Antibody substitutions against a phage protein

The target is a phage protein: MIITGMKHFESVCQKKLVEWYNKNRSETPIDLGDVFIVWSCKTLQNYKCLVSTAVSGDGIYAEYTFNGDKQELYEDVYKKLTNTCHKDE

The starting antibody Fv, numbered sequentially along each chain: VH: QVQLVQSGAEVKKPGASVKVSCKASGYDFEKWSIHWVRQAPGQGLEWMGRIATLFGETKYAPRLQDRVTMTRDTSTSTVYMELSSLRSEDTAVYYCARLIFHREGLPDYWGQGTTVTVSS VL: DVVMTQSPLSLPVTLGQPASISCKSSQSLLDDNGVNAFNWFQQRPGQSPRRLIYEASNRDSGVPDRFSGSGSGTDFTLKISRVEAEDVGVYYCMQYIKAPLTFGQGTRLEIK

Modelled complex:
Amino acid sequence: MIITGMKHFESVCQKKLVEWYNKNRSETPIDLGDVFIVWSCKTLQNYKCLVSTAVSGDGIYAEYTFNGDKQELYEDVYKKLTNTCHKDE
Amino acid sequence: QVQLVQSGAEVKKPGASVKVSCKASGYDFEKWSIHWVRQAPGQGLEWMGRIATLFGETKYAPRLQDRVTMTRDTSTSTVYMELSSLRSEDTAVYYCARLIFHREGLPDYWGQGTTVTVSS
Amino acid sequence: DVVMTQSPLSLPVTLGQPASISCKSSQSLLDDNGVNAFNWFQQRPGQSPRRLIYEASNRDSGVPDRFSGSGSGTDFTLKISRVEAEDVGVYYCMQYIKAPLTFGQGTRLEIK
Repeated sequence: MIITGMKHFESVCQKKLVEWYNKNRSETPIDLGDVFIVWSCKTLQNYKCLVSTAVSGDGIYAEYTFNGDKQELYEDVYKKLTNTCHKDE
Repeated sequence: QVQLVQSGAEVKKPGASVKVSCKASGYDFEKWSIHWVRQAPGQGLEWMGRIATLFGETKYAPRLQDRVTMTRDTSTSTVYMELSSLRSEDTAVYYCARLIFHREGLPDYWGQGTTVTVSS
Repeated sequence: DVVMTQSPLSLPVTLGQPASISCKSSQSLLDDNGVNAFNWFQQRPGQSPRRLIYEASNRDSGVPDRFSGSGSGTDFTLKISRVEAEDVGVYYCMQYIKAPLTFGQGTRLEIK
């Protein structure tokens, strides 16, 4: 896989999440406009980002890591288990 | 500004096919699906299906799935709907639409409609 | 298929008076997150449909505040507090919880 910069990396990752989402959640498909880069960074030849969806409360995040030396993209998909507000203490 | 501009009216005989185009402008074409909705004279709205413009994936209404084909051309930002084996009950105005379900504040946009008349 | 049933189908209203349109679905339209997968559309004479209300109760930009949507699950209502001449047209409810997407039959609003 060839990555030509941060913008290209982010675009690839958004498209990958759309593809994953639509394969694994066929009742509620999403469009590319429904996914967001939460954050991204580059360290040496490696890229990383988090991508989330606009689908309310689905709890889906995907973490993408590009190994620049091997030219490999890793996709980790997470589902939020809980959301708790701690007000005292 | 977002626009969806459809091809012109068609008159067809039973058994023929029709292909209606829908050219999108004013937004990133690959970001949003295009849906097709038809309306027979004096009748309500019937969803025909949608095409996801990023990869060309389709979902069709079961009543039409054997006769409808949707395609897109990303180089011209255009979606096509083809309906085959036309019958008189296929006489309708055919709309393309960018329907938004998951993003607050983004409006839907509809094409102007294409009248298809099927007559013997 | 999810069946959407509107009432009334014909709604003659005096200018300046309220109007109310009901839509009932054959199954709950609440998604896993408690959001109603339900929109209202307006089709003025000779025009394409236009979305008025999304997710049952939220007005689109540019929609006058005399329009309001309410309801949840299977029962939904569109209200117009004071009908104006430009409100003439057909109003449709629509669900998107499940394909195929389905509309109500339409309610034709006319001025008496």

All structures and changes in binding here are predictions, not measurements.

The first variant changes heavy lysine 31 to alanine, heavy arginine 103 to asparagine and light asparagine 33 to histidine. Predicted binding is about the same, so the start remains the baseline. In CDR-H1, Ala31 keeps the main-chain hydrogen bonds to target Leu32 and Gly33, which need no long side chain. In CDR-H3, Asn103 loses arginine's bond to target Gly33, while in CDR-L1, His33 shifts from target Ser56 toward Asp58.

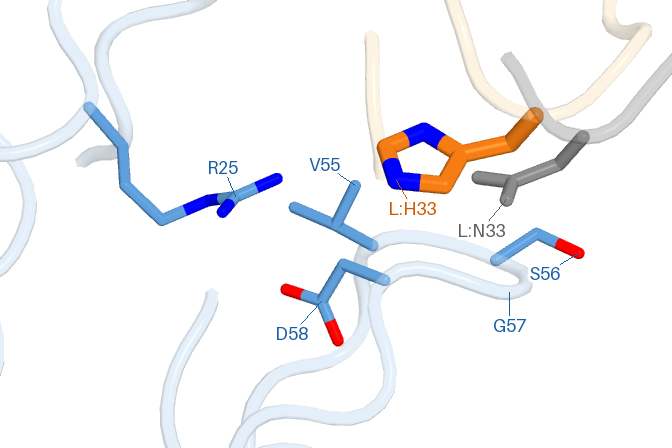
Light asparagine 33 (gray) to histidine (orange), with target Arg25 and Val55 to Asp58 (blue). Throughout, dashed lines are the polar contacts of just the one model drawn; the description keeps to bonds found in a majority of the models.

Changing heavy leucine 54 to tyrosine, in CDR-H2, is expected to enhance affinity and is carried forward. Leucine lies against target Lys15, Val18 and Leu32, all in helices. Tyrosine gives up Val18 but adds a hydrogen bond to Lys15, suggesting that a ring with a polar tip suits this partly greasy, partly charged patch. Heavy Phe101 and light Tyr96 also pick up target Thr28.

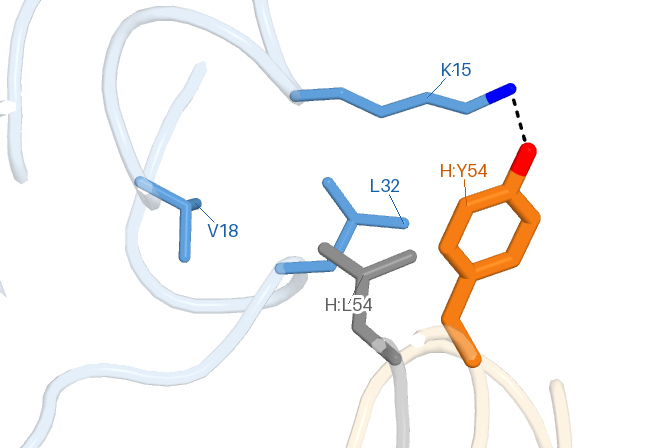
Heavy leucine 54 to tyrosine, with target Lys15, Val18 and Leu32.

Heavy leucine 106 to isoleucine, in CDR-H3, is computed to be unfavorable and is dropped. Neither residue steadily touches the target, so the contacts offer no explanation.

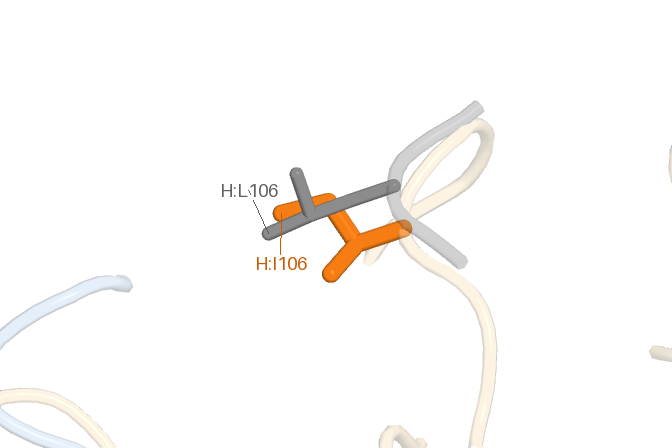
Heavy leucine 106 to isoleucine, with no target residue nearby.

A variant combining heavy arginine 50 to leucine, phenylalanine 55 to tyrosine and phenylalanine 101 to serine is predicted to bind worse than the baseline. In CDR-H2, Leu50 still meets target Pro29, but Tyr55 loses target Lys15. The small Ser101 no longer reaches target Thr28. Reduced packing is a plausible cause, though no single substitution can be blamed.

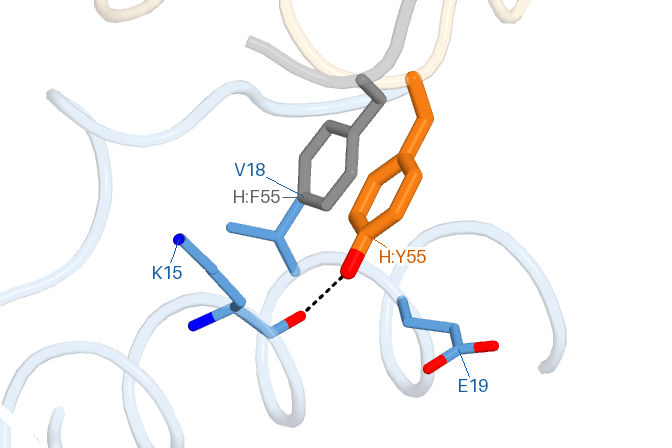
Heavy phenylalanine 55 to tyrosine, with target Lys15, Val18 and Glu19.

Heavy histidine 102 to tryptophan with light isoleucine 97 to histidine is predicted to be tolerated, leaving the baseline unchanged. The larger CDR-H3 ring keeps target Ile30, Asp34 and Val55 and adds Thr28, Pro29 and Ala54. Light position 97 only grazes the target either way. Broader contact brings no net gain here.

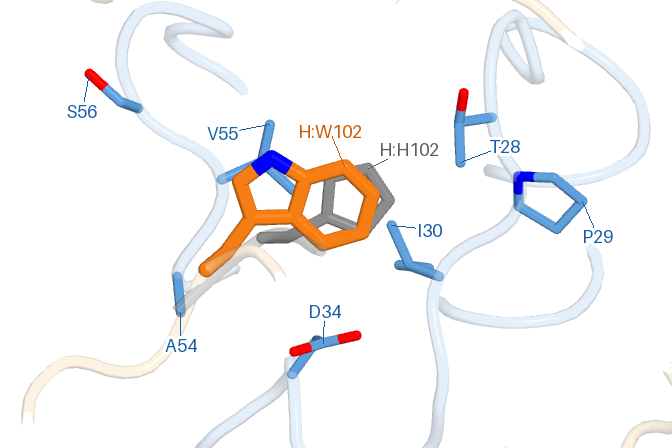
Heavy histidine 102 to tryptophan, with target Thr28 to Ile30, Asp34, Ala54 and Val55.

Pairing heavy phenylalanine 101 to leucine with heavy arginine 103 to asparagine comes out level in the prediction and is not kept. Leu101 loses target Thr28, and Asn103 hydrogen-bonds to target Asp34 instead of the Gly33 backbone. New bonds from heavy His102 and light Glu55 to target Ser56 may offset the lost packing.

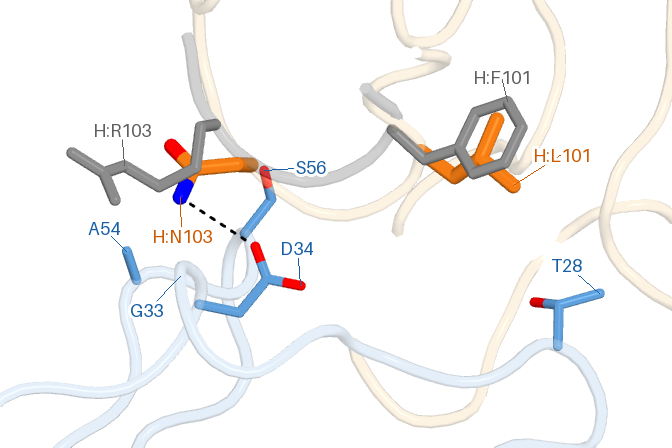
Heavy arginine 103 to asparagine and phenylalanine 101 to leucine, with target Thr28, Gly33, Asp34 and Ala54.

Heavy arginine 50 to tyrosine with light alanine 99 to leucine is predicted to be advantageous, and both enter the baseline. Tyr50 rests on target Pro29 as arginine does. In CDR-L3, where alanine has no lasting contact, Leu99 bonds through its backbone to target Glu27. The heavy His102 backbone also gains bonds to target Ser56, so the benefit may come from how the loops settle.

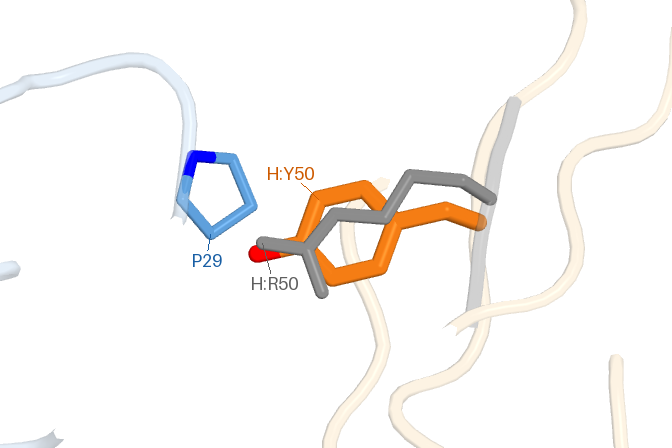
Heavy arginine 50 to tyrosine, with target Pro29.

Light asparagine 33 to histidine plus light leucine 99 to glutamine comes out behind the baseline in the prediction. His33 keeps a hydrogen bond to target Arg25 but bonds to the target backbone at Gly57 rather than Ser56. Gln99 loses the bond to target Glu27, and heavy His102 loses its bonds to target Ser56. Looser attachment to both target loops could explain the result.

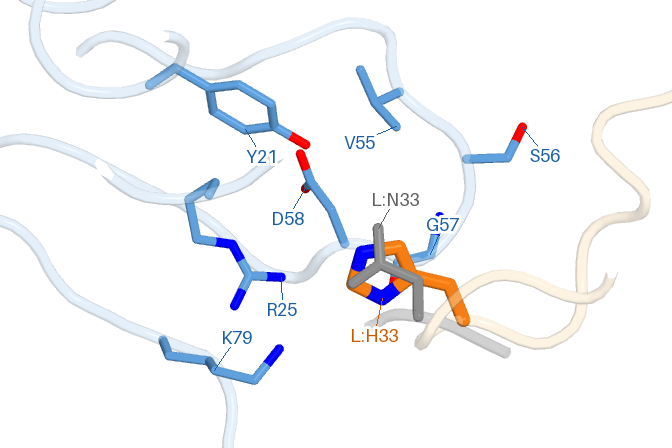
Light asparagine 33 to histidine, with target Arg25, Ser56, Gly57 and Asp58.

Changing heavy lysine 31 to leucine and light asparagine 33 to glutamate is expected to reduce affinity, so neither is kept. Leu31 preserves the main-chain bonds. Glu33 forms salt bridges with target Arg25 and Lys79, but its carboxylate cannot donate a hydrogen bond as asparagine can, and the bond to target Ser56 disappears. Heavy His102 also loses bonds to target Thr28 and Ser56. The new charge pairs apparently fail to compensate.

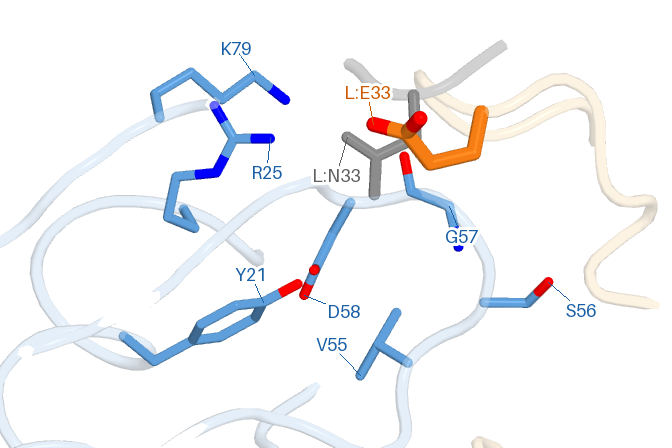
Light asparagine 33 to glutamate, with target Arg25, Ser56, Asp58 and Lys79.

Heavy tyrosine 50 to arginine, phenylalanine 55 to aspartate and phenylalanine 101 to leucine are together computed to be favorable and become the baseline. The restored Arg50 keeps target Pro29 and now forms a salt bridge with target Asp31. Asp55 leaves the helical patch that phenylalanine covers, and Leu101 only brushes target Thr28. Light Leu99 trades its bond to target Glu27 for packing against Pro29. The salt bridge may outweigh the losses, but its contribution is not isolated.

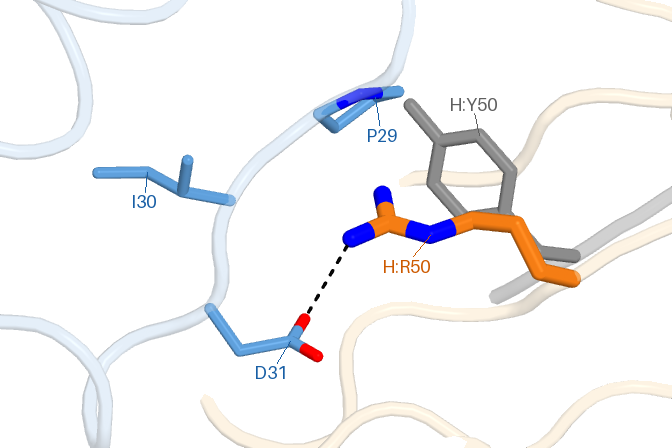
Heavy tyrosine 50 to arginine, with target Pro29, Ile30 and Asp31.

Heavy tyrosine 54 to leucine with light asparagine 33 to arginine is predicted to be damaging and is discarded. Either residue at heavy 54 contacts target Lys15 and Leu32, and tyrosine's hydrogen bond is already absent in this baseline. Light Arg33 keeps the bond to target Ser56 but loses the one to Arg25, perhaps because like charges repel. Either substitution could be responsible.

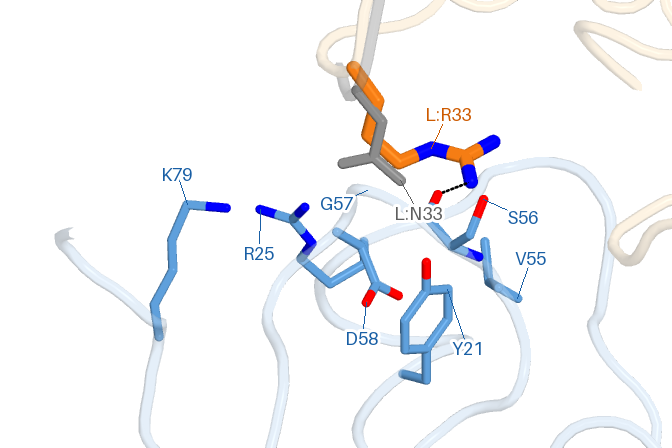
Light asparagine 33 to arginine, with target Arg25 and Val55 to Asp58.

With heavy arginine 103 to asparagine, light aspartate 32 to phenylalanine and light valine 35 to lysine, the antibody is predicted to bind worse, and the baseline stands. Light Phe32 gains packing against target Tyr21 and Arg25, and light Lys35 bonds to target Ser56. However, heavy His102 and light Glu55 lose their own bonds to that serine, and the shorter heavy Asn103 loses the bond to target Gly33. These losses may matter more than the additions.

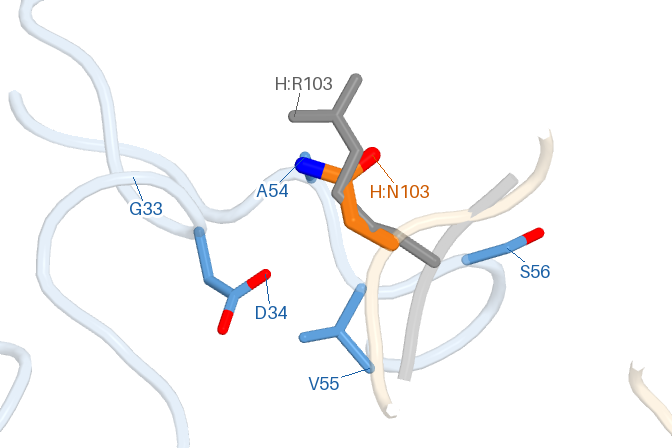
Heavy arginine 103 to asparagine, with target Gly33, Asp34 and Ala54 to Ser56.

Heavy lysine 31 to aspartate, heavy leucine 99 to isoleucine and light leucine 101 to isoleucine are jointly computed to be neutral and are not adopted. Despite the charge reversal, heavy Asp31 keeps the main-chain bonds to target Leu32 and Gly33. The isoleucines give up only marginal contacts.

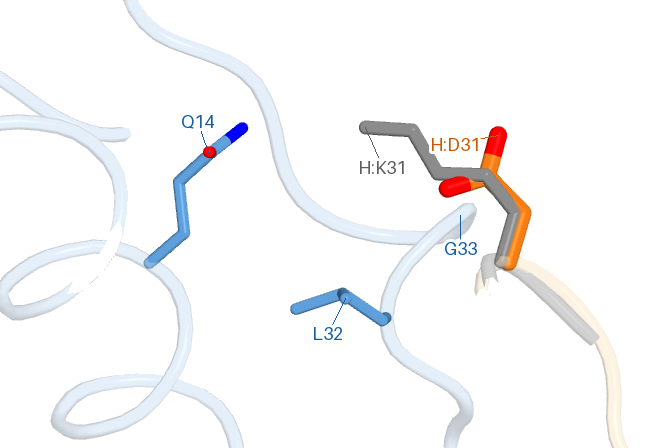
Heavy lysine 31 to aspartate, with target Gln14, Leu32 and Gly33.

Light tyrosine 96 to leucine, in CDR-L3, is predicted to be tolerated without displacing the baseline. Both residues bond to target Thr28 through their backbone, which probably makes the ring dispensable.

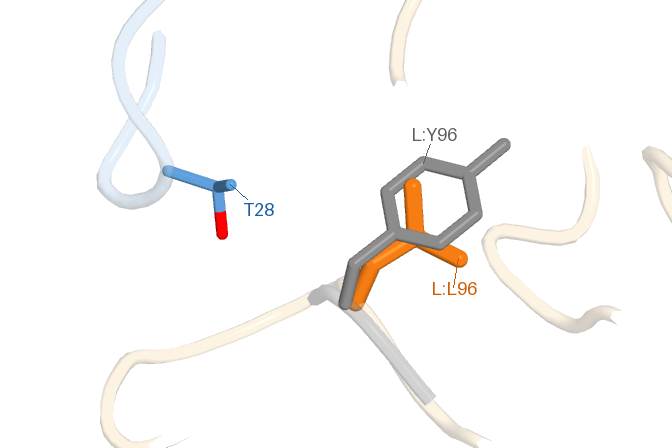
Light tyrosine 96 to leucine, with target Thr28.

Heavy histidine 102 to phenylalanine leaves predicted affinity about the same, so histidine stays. Phenylalanine cannot make histidine's side-chain bonds to the backbone of target Thr28 and Pro29, but it covers the same surface and retains main-chain bonding to Ser56. As with tryptophan, aromatic packing seems sufficient.

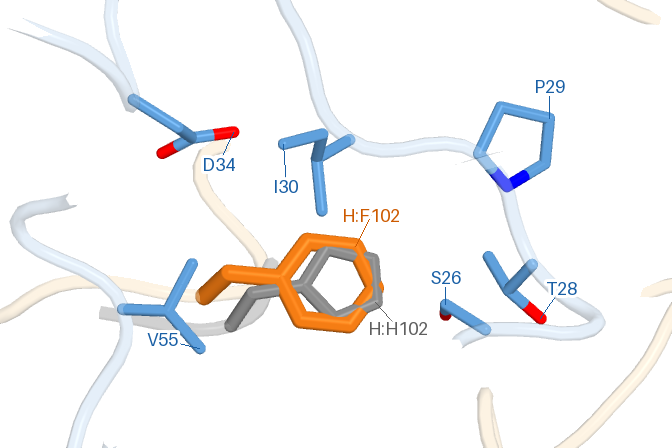
Heavy histidine 102 to phenylalanine, with target Thr28 to Ile30 and Val55.

The best design overall carries heavy Tyr54, Asp55 and Leu101 and light Leu99. It is predicted to bind far better than the start, with a confidently modelled interface: VH: QVQLVQSGAEVKKPGASVKVSCKASGYDFEKWSIHWVRQAPGQGLEWMGRIATYDGETKYAPRLQDRVTMTRDTSTSTVYMELSSLRSEDTAVYYCARLILHREGLPDYWGQGTTVTVSS VL: DVVMTQSPLSLPVTLGQPASISCKSSQSLLDDNGVNAFNWFQQRPGQSPRRLIYEASNRDSGVPDRFSGSGSGTDFTLKISRVEAEDVGVYYCMQYIKLPLTFGQGTRLEIK

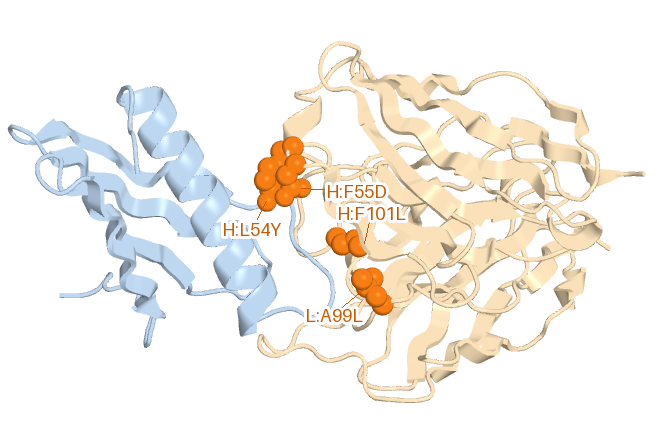
The final complex, with the target pale blue, the antibody pale orange and side chains that differ from the start as orange spheres.

The predictions favor a heavy chain that holds target residues 31 to 34 through the backbone of position 31, packing from Trp32, hydrogen bonds from Ser33 and Arg103, and a salt bridge from Arg50. They also favor tyrosine at heavy 54 against the helical patch, and accept each aromatic ring tried at heavy 102, between the target's Thr28 and Ser56 loops. Heavy 55 and 101 need not be aromatic, and the side chain at heavy 31 appears flexible in identity.

On the light chain, the preferred combination has a small, neutral hydrogen-bonding residue, Asn33, between target Arg25 and Ser56, and a hydrophobic Leu99 against target Thr28 and Pro29. The predictions argue against isoleucine at heavy 106 and, on evidence from combined substitutions only, against charged residues at light 33 and changes that cost heavy 102 its main-chain bond to target Ser56.